# Substitutions in a nanobody against Spx

Target, regulatory protein Spx from Alphaproteobacteria: MITVYGLKNCDTCRKAMKWLDEQGLRHQFIDVRKDGVEEADITRWIDAVGWETLLNKRGTTWRGLGDAVKESTNESTAAALMAAHPALIKRPVFEMNGRVVVGFRDEQRRLLEDG

Starting nanobody, numbered sequentially like the target: QVQLQESGGGLVQAGGSLRLSCAASGSIFRSNDMGWYRQAPGKEREFVAGIDDIGFPVYADSVKGRFTISRDNAKNTVYLQMNSLKPEDTAVYYCAVGEDWGQDDDSRLPEFVKYWGQGTQVTVSS

The predicted pose of the binder on its target:
Amino acid sequence: MITVYGLKNCDTCRKAMKWLDEQGLRHQFIDVRKDGVEEADITRWIDAVGWETLLNKRGTTWRGLGDAVKESTNESTAAALMAAHPALIKRPVFEMNGRVVVGFRDEQRRLLEDG
Amino acid sequence: QVQLQESGGGLVQAGGSLRLSCAASGSIFRSNDMGWYRQAPGKEREFVAGIDDIGFPVYADSVKGRFTISRDNAKNTVYLQMNSLKPEDTAVYYCAVGEDWGQDDDSRLPEFVKYWGQGTQVTVSS
């Protein structure tokens, strides 16, 4: 069972769900905005992949933060920041058998296939 | 060292069709999202369509249902089929290389594009 965290209107998330169906991989989807995501969930992902890997800096949410907030973002503060601003979390996030995979490029697809 | 070869622009009457082509080097083509932006006079460059390494397309809302992006892996070429063209589609169209355009609208900002083509003019007369 693979749990997919993301946004319903995210094209990469839709592409990932379709691909998982095509591969016959059992999965469920959690919308981080509609269904919510807790700081504990984000902390678990940070512990697995690192906060810098999980952080989405490419959007207007990150660019709109004040410089003090950006400069103070680190391993101990990132989870709370992402919980307050879910758009800061890269998507999709996959959780399976105690493993966490972030993103949906060739490397991540290979990891998902290996289980 | 990155080379993007655009073709297919031109003048067309409203309601007409054009097909744009963009060829890239094989390593760039296989490793990236490929797509198109456009810039009308006096406006900012805006995302039109993109396609990722496994063929999943994304489109700007303004072109959904009218434009179709596709890729030919054997020719390292991406195509943009533009149907039902409107005068508002008049712009210079740029082939672009990027990544993760499916994330959200912000990932499609021009500042995140890795490489640009030189542009091809599309003019739609009323």

All structures and binding outcomes here are computed predictions, not measurements.

## Step 1: E99->D

Binder E99 lies in CDR3 and has no assignable contacts, since the starting complex cannot be modelled reliably. Against this baseline, E99->D is predicted to make a better binder, and it is kept. D99 forms a salt bridge with target R105; the shorter side chain may position the charge better.

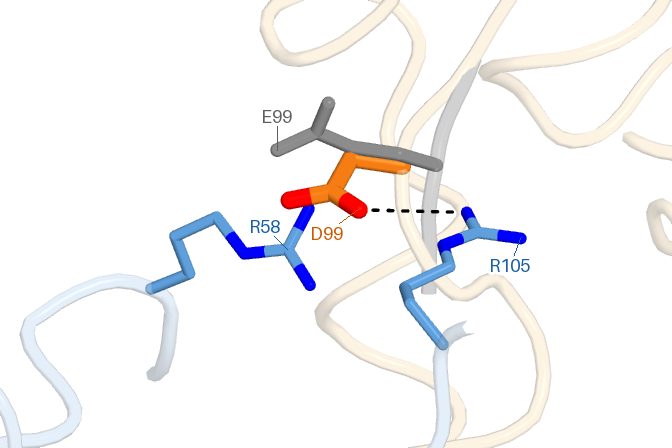
E99->D near target R58 and R105, with the old side chain gray, the new one orange and target residues blue. The close-ups each come from a single predicted structure, whose polar contacts are dashed; the description keeps to bonds found in a majority of the models.

## Step 2: D33->Y

Binder D33, in CDR1, forms a salt bridge with target R105. With D33->Y, predicted binding is sharply down, and the baseline stays. No reliable pose remains, probably because tyrosine cannot supply the negative charge.

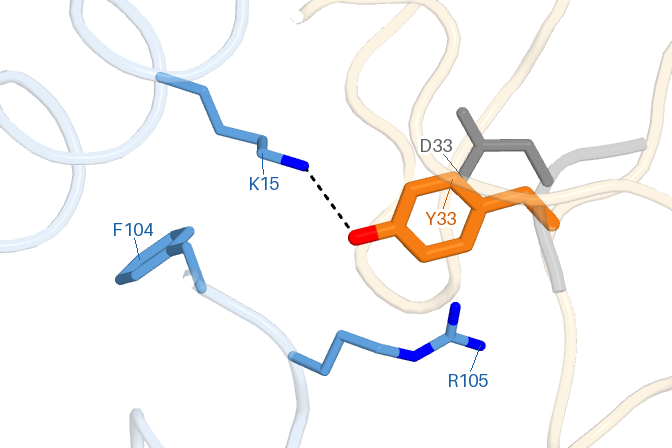
D33->Y near target K15, F104 and R105.

## Step 3: Q103->D and D106->E

In the binder's CDR3, Q103 hydrogen-bonds to target T12 and R91, while D106 rests against G59 and hydrogen-bonds to T60. Introduced together, the substitutions are a large predicted setback for binding and are dropped. The docking becomes uncertain. Changing either side chain's length could misalign its hydrogen bonds.

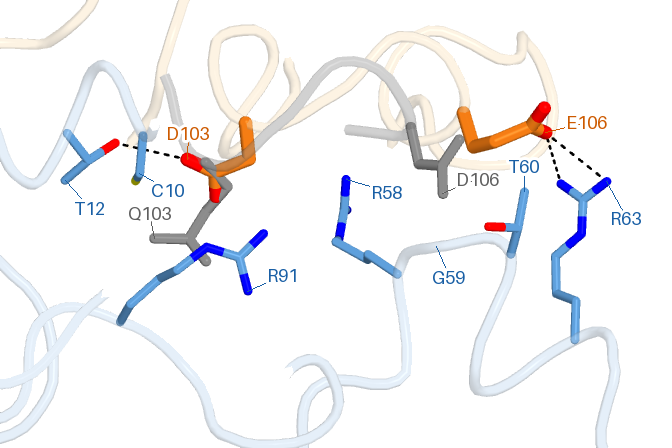
Q103->D and D106->E near target T12, G59, T60 and R91.

## Step 4: D52->I and D104->E

Binder D52 (CDR2) and D104 (CDR3) form salt bridges with target K15 and R91, respectively. In silico, this variant's affinity declines steeply, so the baseline holds. No dependable complex emerges. Isoleucine removes a charge and glutamate extends one outward, and either could be responsible.

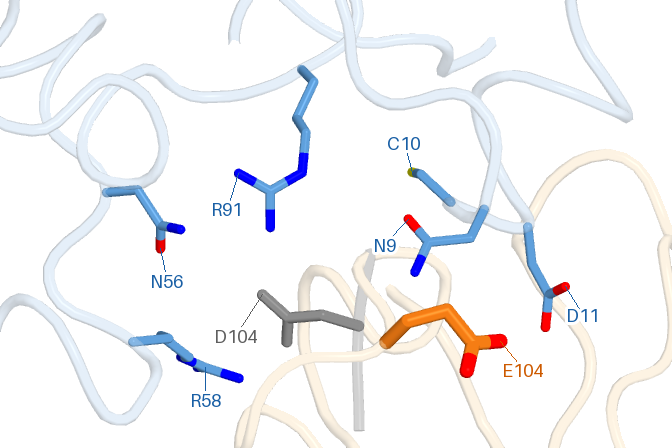
D104->E near target D11, R58 and R91.

## Step 5: I54->L and G102->D

Binder I54 (CDR2) lies against target R109, and G102 (CDR3) makes backbone hydrogen bonds with the target backbone at D11 and T12. In the presence of both substitutions, modelled binding appears greatly diminished, and neither is kept. The pose is unresolved. Aspartate may crowd this close backbone approach, though leucine could also contribute.

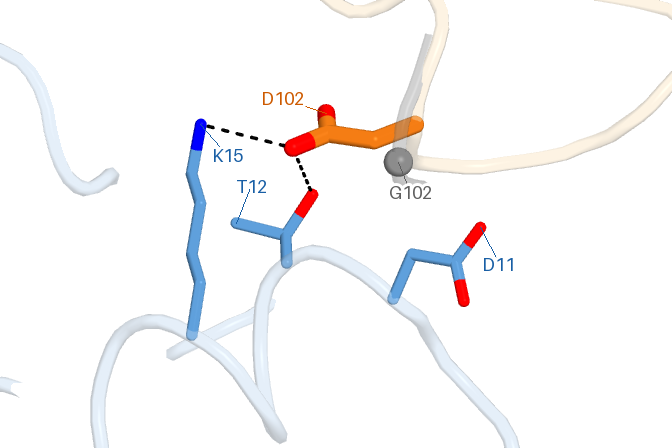
G102->D near target D11, T12 and K15.

## Step 6: F56->W and K114->D

Binder F56 (CDR2) leans on target K15, while K114 (CDR3) has no stable partner. Placed in the baseline, the pair favorably shifts predicted binding, and both are carried forward.

W56 covers K15 and K18, and D114 forms a salt bridge with target R58. Binder D99 and F112 gain contacts with R58, and E111 with R63, although Q103 loses its bond to T12. A broader ring and a complementary charge both plausibly suit this basic surface, but their contributions cannot be separated.

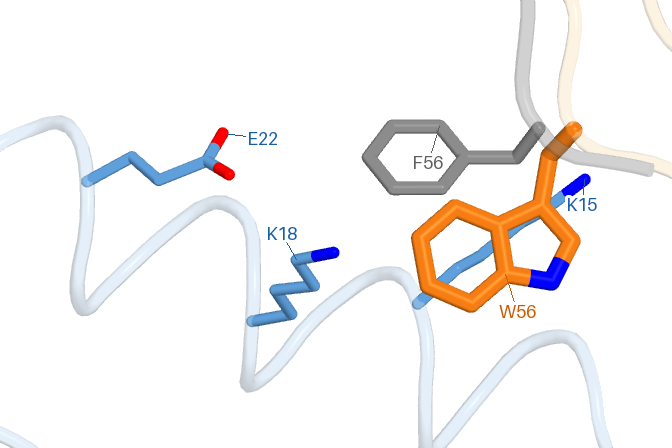
F56->W near target K15, K18 and E22.

## Step 7: V58->F and D106->Y

Binder V58 (CDR2) touches target D11, and D106 hydrogen-bonds to target T60. Against the baseline, these substitutions are predicted to leave a poorer binder and are discarded. F58 still meets D11, but Y106 rests on T60 without hydrogen bonding, and binder D99 loses its bonds to R58 and R105. These polar losses may explain the decline.

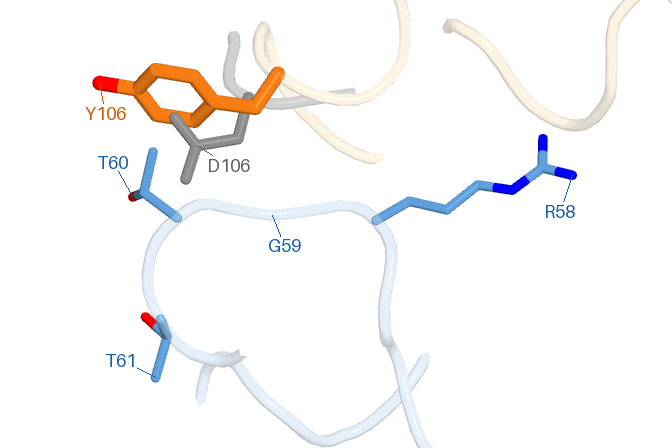
D106->Y near target R58, G59, T60 and T61.

## Step 8: D53->L and D100->Q

Binder D53 (CDR2) forms salt bridges with target R105 and R109, and D100 (CDR3) hydrogen-bonds to target T12. With both substitutions, computed binding is far down, and the baseline stands. The model no longer settles on a pose, perhaps because the pair strips negative charge from a binder facing several arginines.

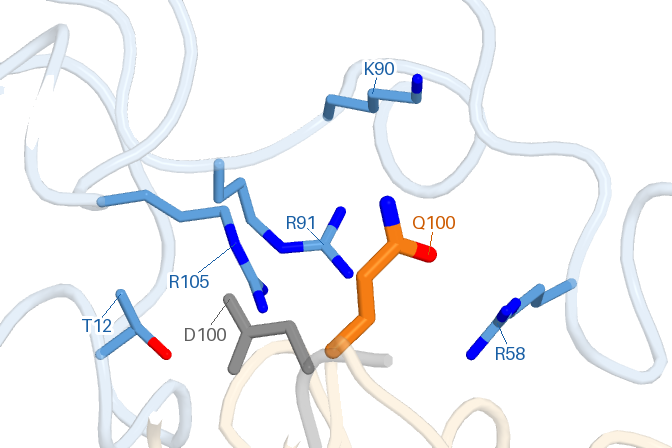
D100->Q near target T12, R58, R91 and R105.

## Step 9: L109->F

Binder L109, in CDR3, only grazes target T60 and R63. Introduced here, L109->F is a predicted setback for binding and is not retained. The ring contacts both residues more fully and binder Q103 gains a bond to R91, but D99 loses its backbone bond to R105. The added bulk may displace the loop.

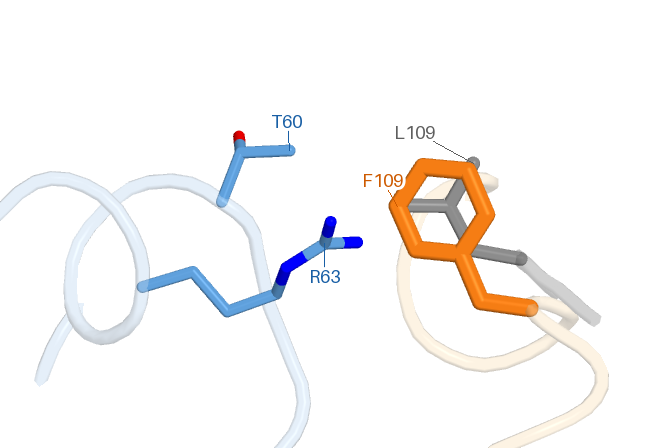
L109->F near target T60 and R63.

## Step 10: Q103->A

Binder Q103 lies along target R91 and hydrogen-bonds to its backbone. In silico, the Q103->A variant's affinity falls far below the baseline, so glutamine stays. A103 makes a backbone bond to T12, but the R91 contacts vanish, as does binder D99's bond to R105. Glutamine's reach and amide probably anchor the loop, consistent with step 3.

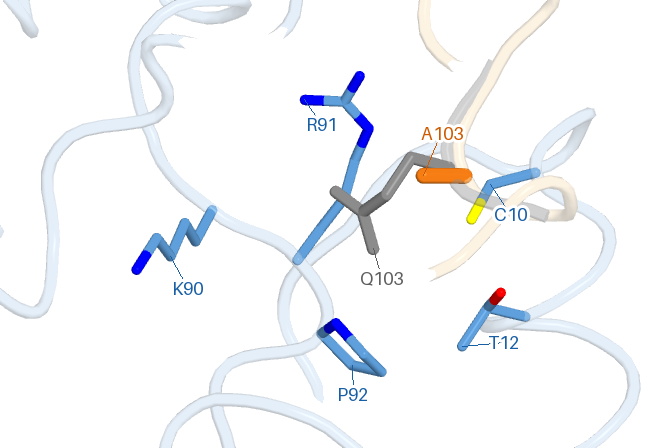
Q103->A near target T12, R91 and P92.

## Step 11: D52->R

Binder D52 pairs with target K15. In the presence of D52->R, predicted binding appears severely diminished, and the substitution is dropped. R52 sits near the like charge of target R105. Binder W56 trades K18 for F104, and V58 and R108 lose D11. Repulsion may contribute, but together with step 4, this suggests that the acid itself matters.

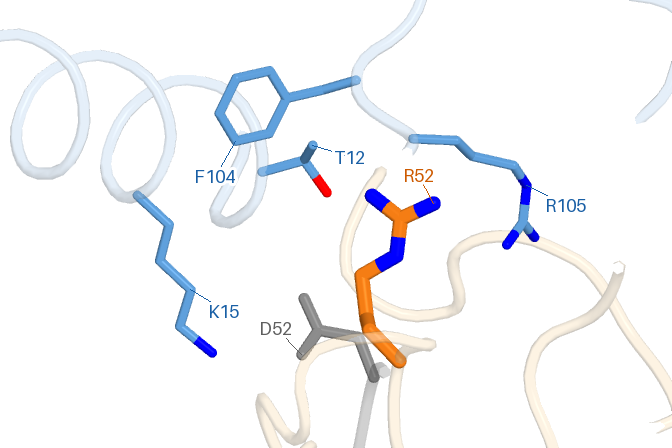
D52->R near target K15, F104 and R105.

## Step 12: L109->R

Binder L109 sits at the fringe of target T60 and R63. Placed in the baseline, L109->R unfavorably shifts predicted binding, so leucine remains. R109 presses against the similarly charged R63. Despite new hydrogen bonds elsewhere, binder D53 and D99 lose their bonds to R105. As with phenylalanine, a larger side chain may disturb the fit, here with repulsion added.

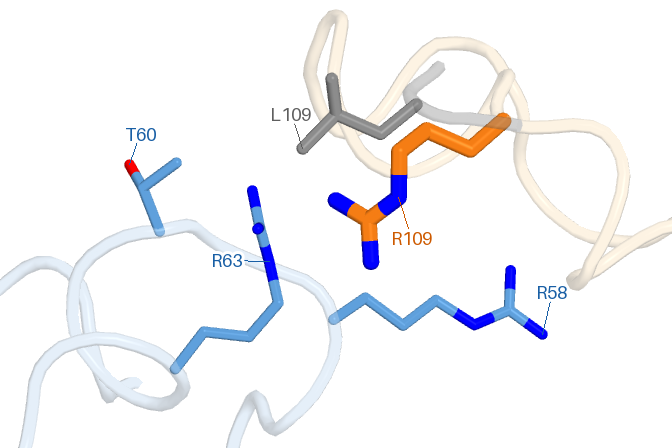
L109->R near target R58, T60 and R63.

## Step 13: D105->K

Binder D105, in CDR3, makes no lasting target contact. Against the baseline, D105->K is predicted to give a better binder, and it is adopted. K105 has no stable partner either, so the contacts do not explain the gain.

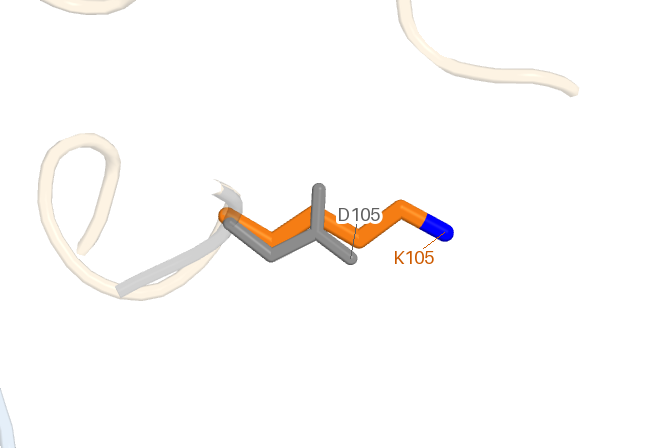
D105->K, with no target residue close enough to be drawn.

## Step 14: D33->N

Binder D33 pairs with target R105. With D33->N, predicted binding is steeply down, and the baseline holds. N33 only brushes R105, and binder D53 also loses its bridge to that arginine, though I54 gains contact with R109. Asparagine is about the size of aspartate, which points to charge as the need here and in step 2.

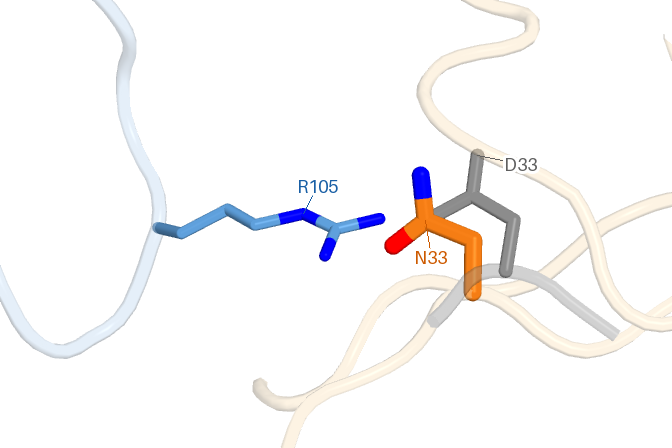
D33->N near target R105.

## Step 15: V58->I

Binder V58 rests against target D11. Introduced into CDR2, V58->I is a predicted improvement for binding and joins the baseline. I58 touches the same residue. Its extra carbon may fill the space better, although no new contact confirms this.

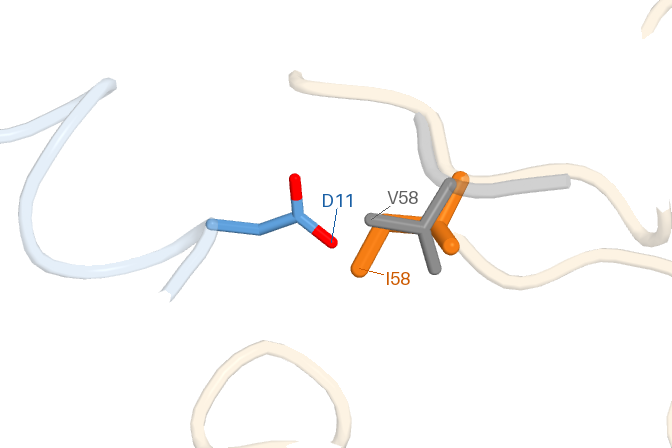
V58->I near target D11.

## Step 16: S31->K and F112->L

Binder S31 (CDR1) skims target R105, while F112 (CDR3) spans target R58, G59 and R63 and bonds to R58 through its backbone. In silico, this variant's affinity declines sharply, and both substitutions are discarded. K31 still only skims R105, and L112 retains just its nonpolar contact with R58. Binder D99 swaps its backbone bond to R105 for a salt bridge. Lost aromatic surface is a plausible cause, but lysine near R105 may also hurt.

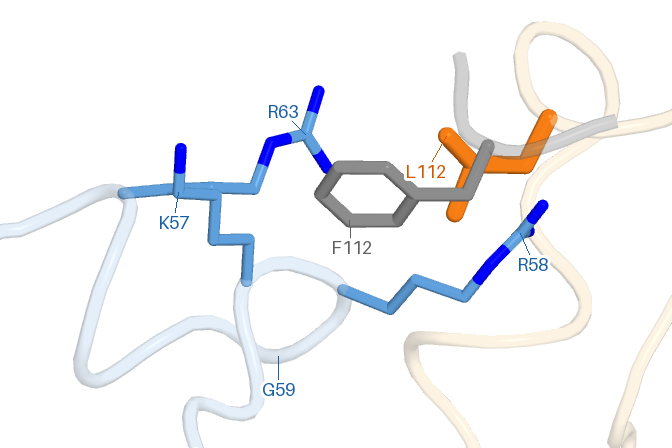
F112->L near target R58, G59 and R63.

## Step 17: D33->Y and D114->R

Binder D33 and D114 form salt bridges with target R105 and R58, respectively. In the presence of both substitutions, computed binding appears much diminished, and the baseline stays. Y33 lies against R105, and R114 finds no stable partner. Binder D99 gains a bridge to R105, but D53 loses its own. The missing acids probably explain the drop, but D33->Y was already very costly alone, so the share of D114->R is unknown.

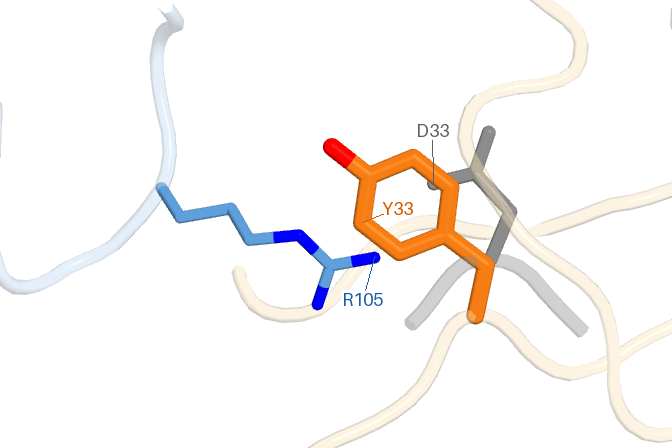
D33->Y near target R105.

## The resulting design

The best design carries F56->W, V58->I, E99->D, D105->K and K114->D. It is predicted to bind far better than the start, with a confidently modelled interface.

Final sequence: QVQLQESGGGLVQAGGSLRLSCAASGSIFRSNDMGWYRQAPGKEREFVAGIDDIGWPIYADSVKGRFTISRDNAKNTVYLQMNSLKPEDTAVYYCAVGDDWGQDKDSRLPEFVDYWGQGTQVTVSS

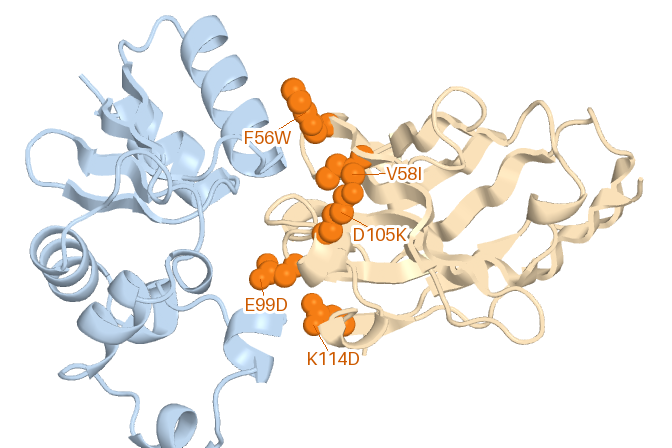
The final complex, with the target pale blue, the binder pale orange and side chains that differ from the start as orange spheres.

## What Spx wants from a binder

The predictions favor acids facing the target's basic side chains. Binder D33 and D53 meet R105, D52 meets K15, D99 and D114 meet R58, D104 meets R91, and E111 meets R63. The evidence from single substitutions is clearest at 33, 52 and 99. Binder R108 supplies the opposite pairing, with target D11.

They also favor a close-fitting CDR3, with binder D100 and G102 at target T12, Q103 along R91, and D106 at T60. Aromatic W56 over target K15 and K18, aromatic F112 across R58 and R63, and aliphatic I58 against D11 complete the interface, though neither aromatic position was tested alone.

The models disfavor neutralizing or reversing the paired acids, truncating Q103 and enlarging L109. Negative charge seems useful where it has a partner, since binder position 105, which has none, fares better as lysine.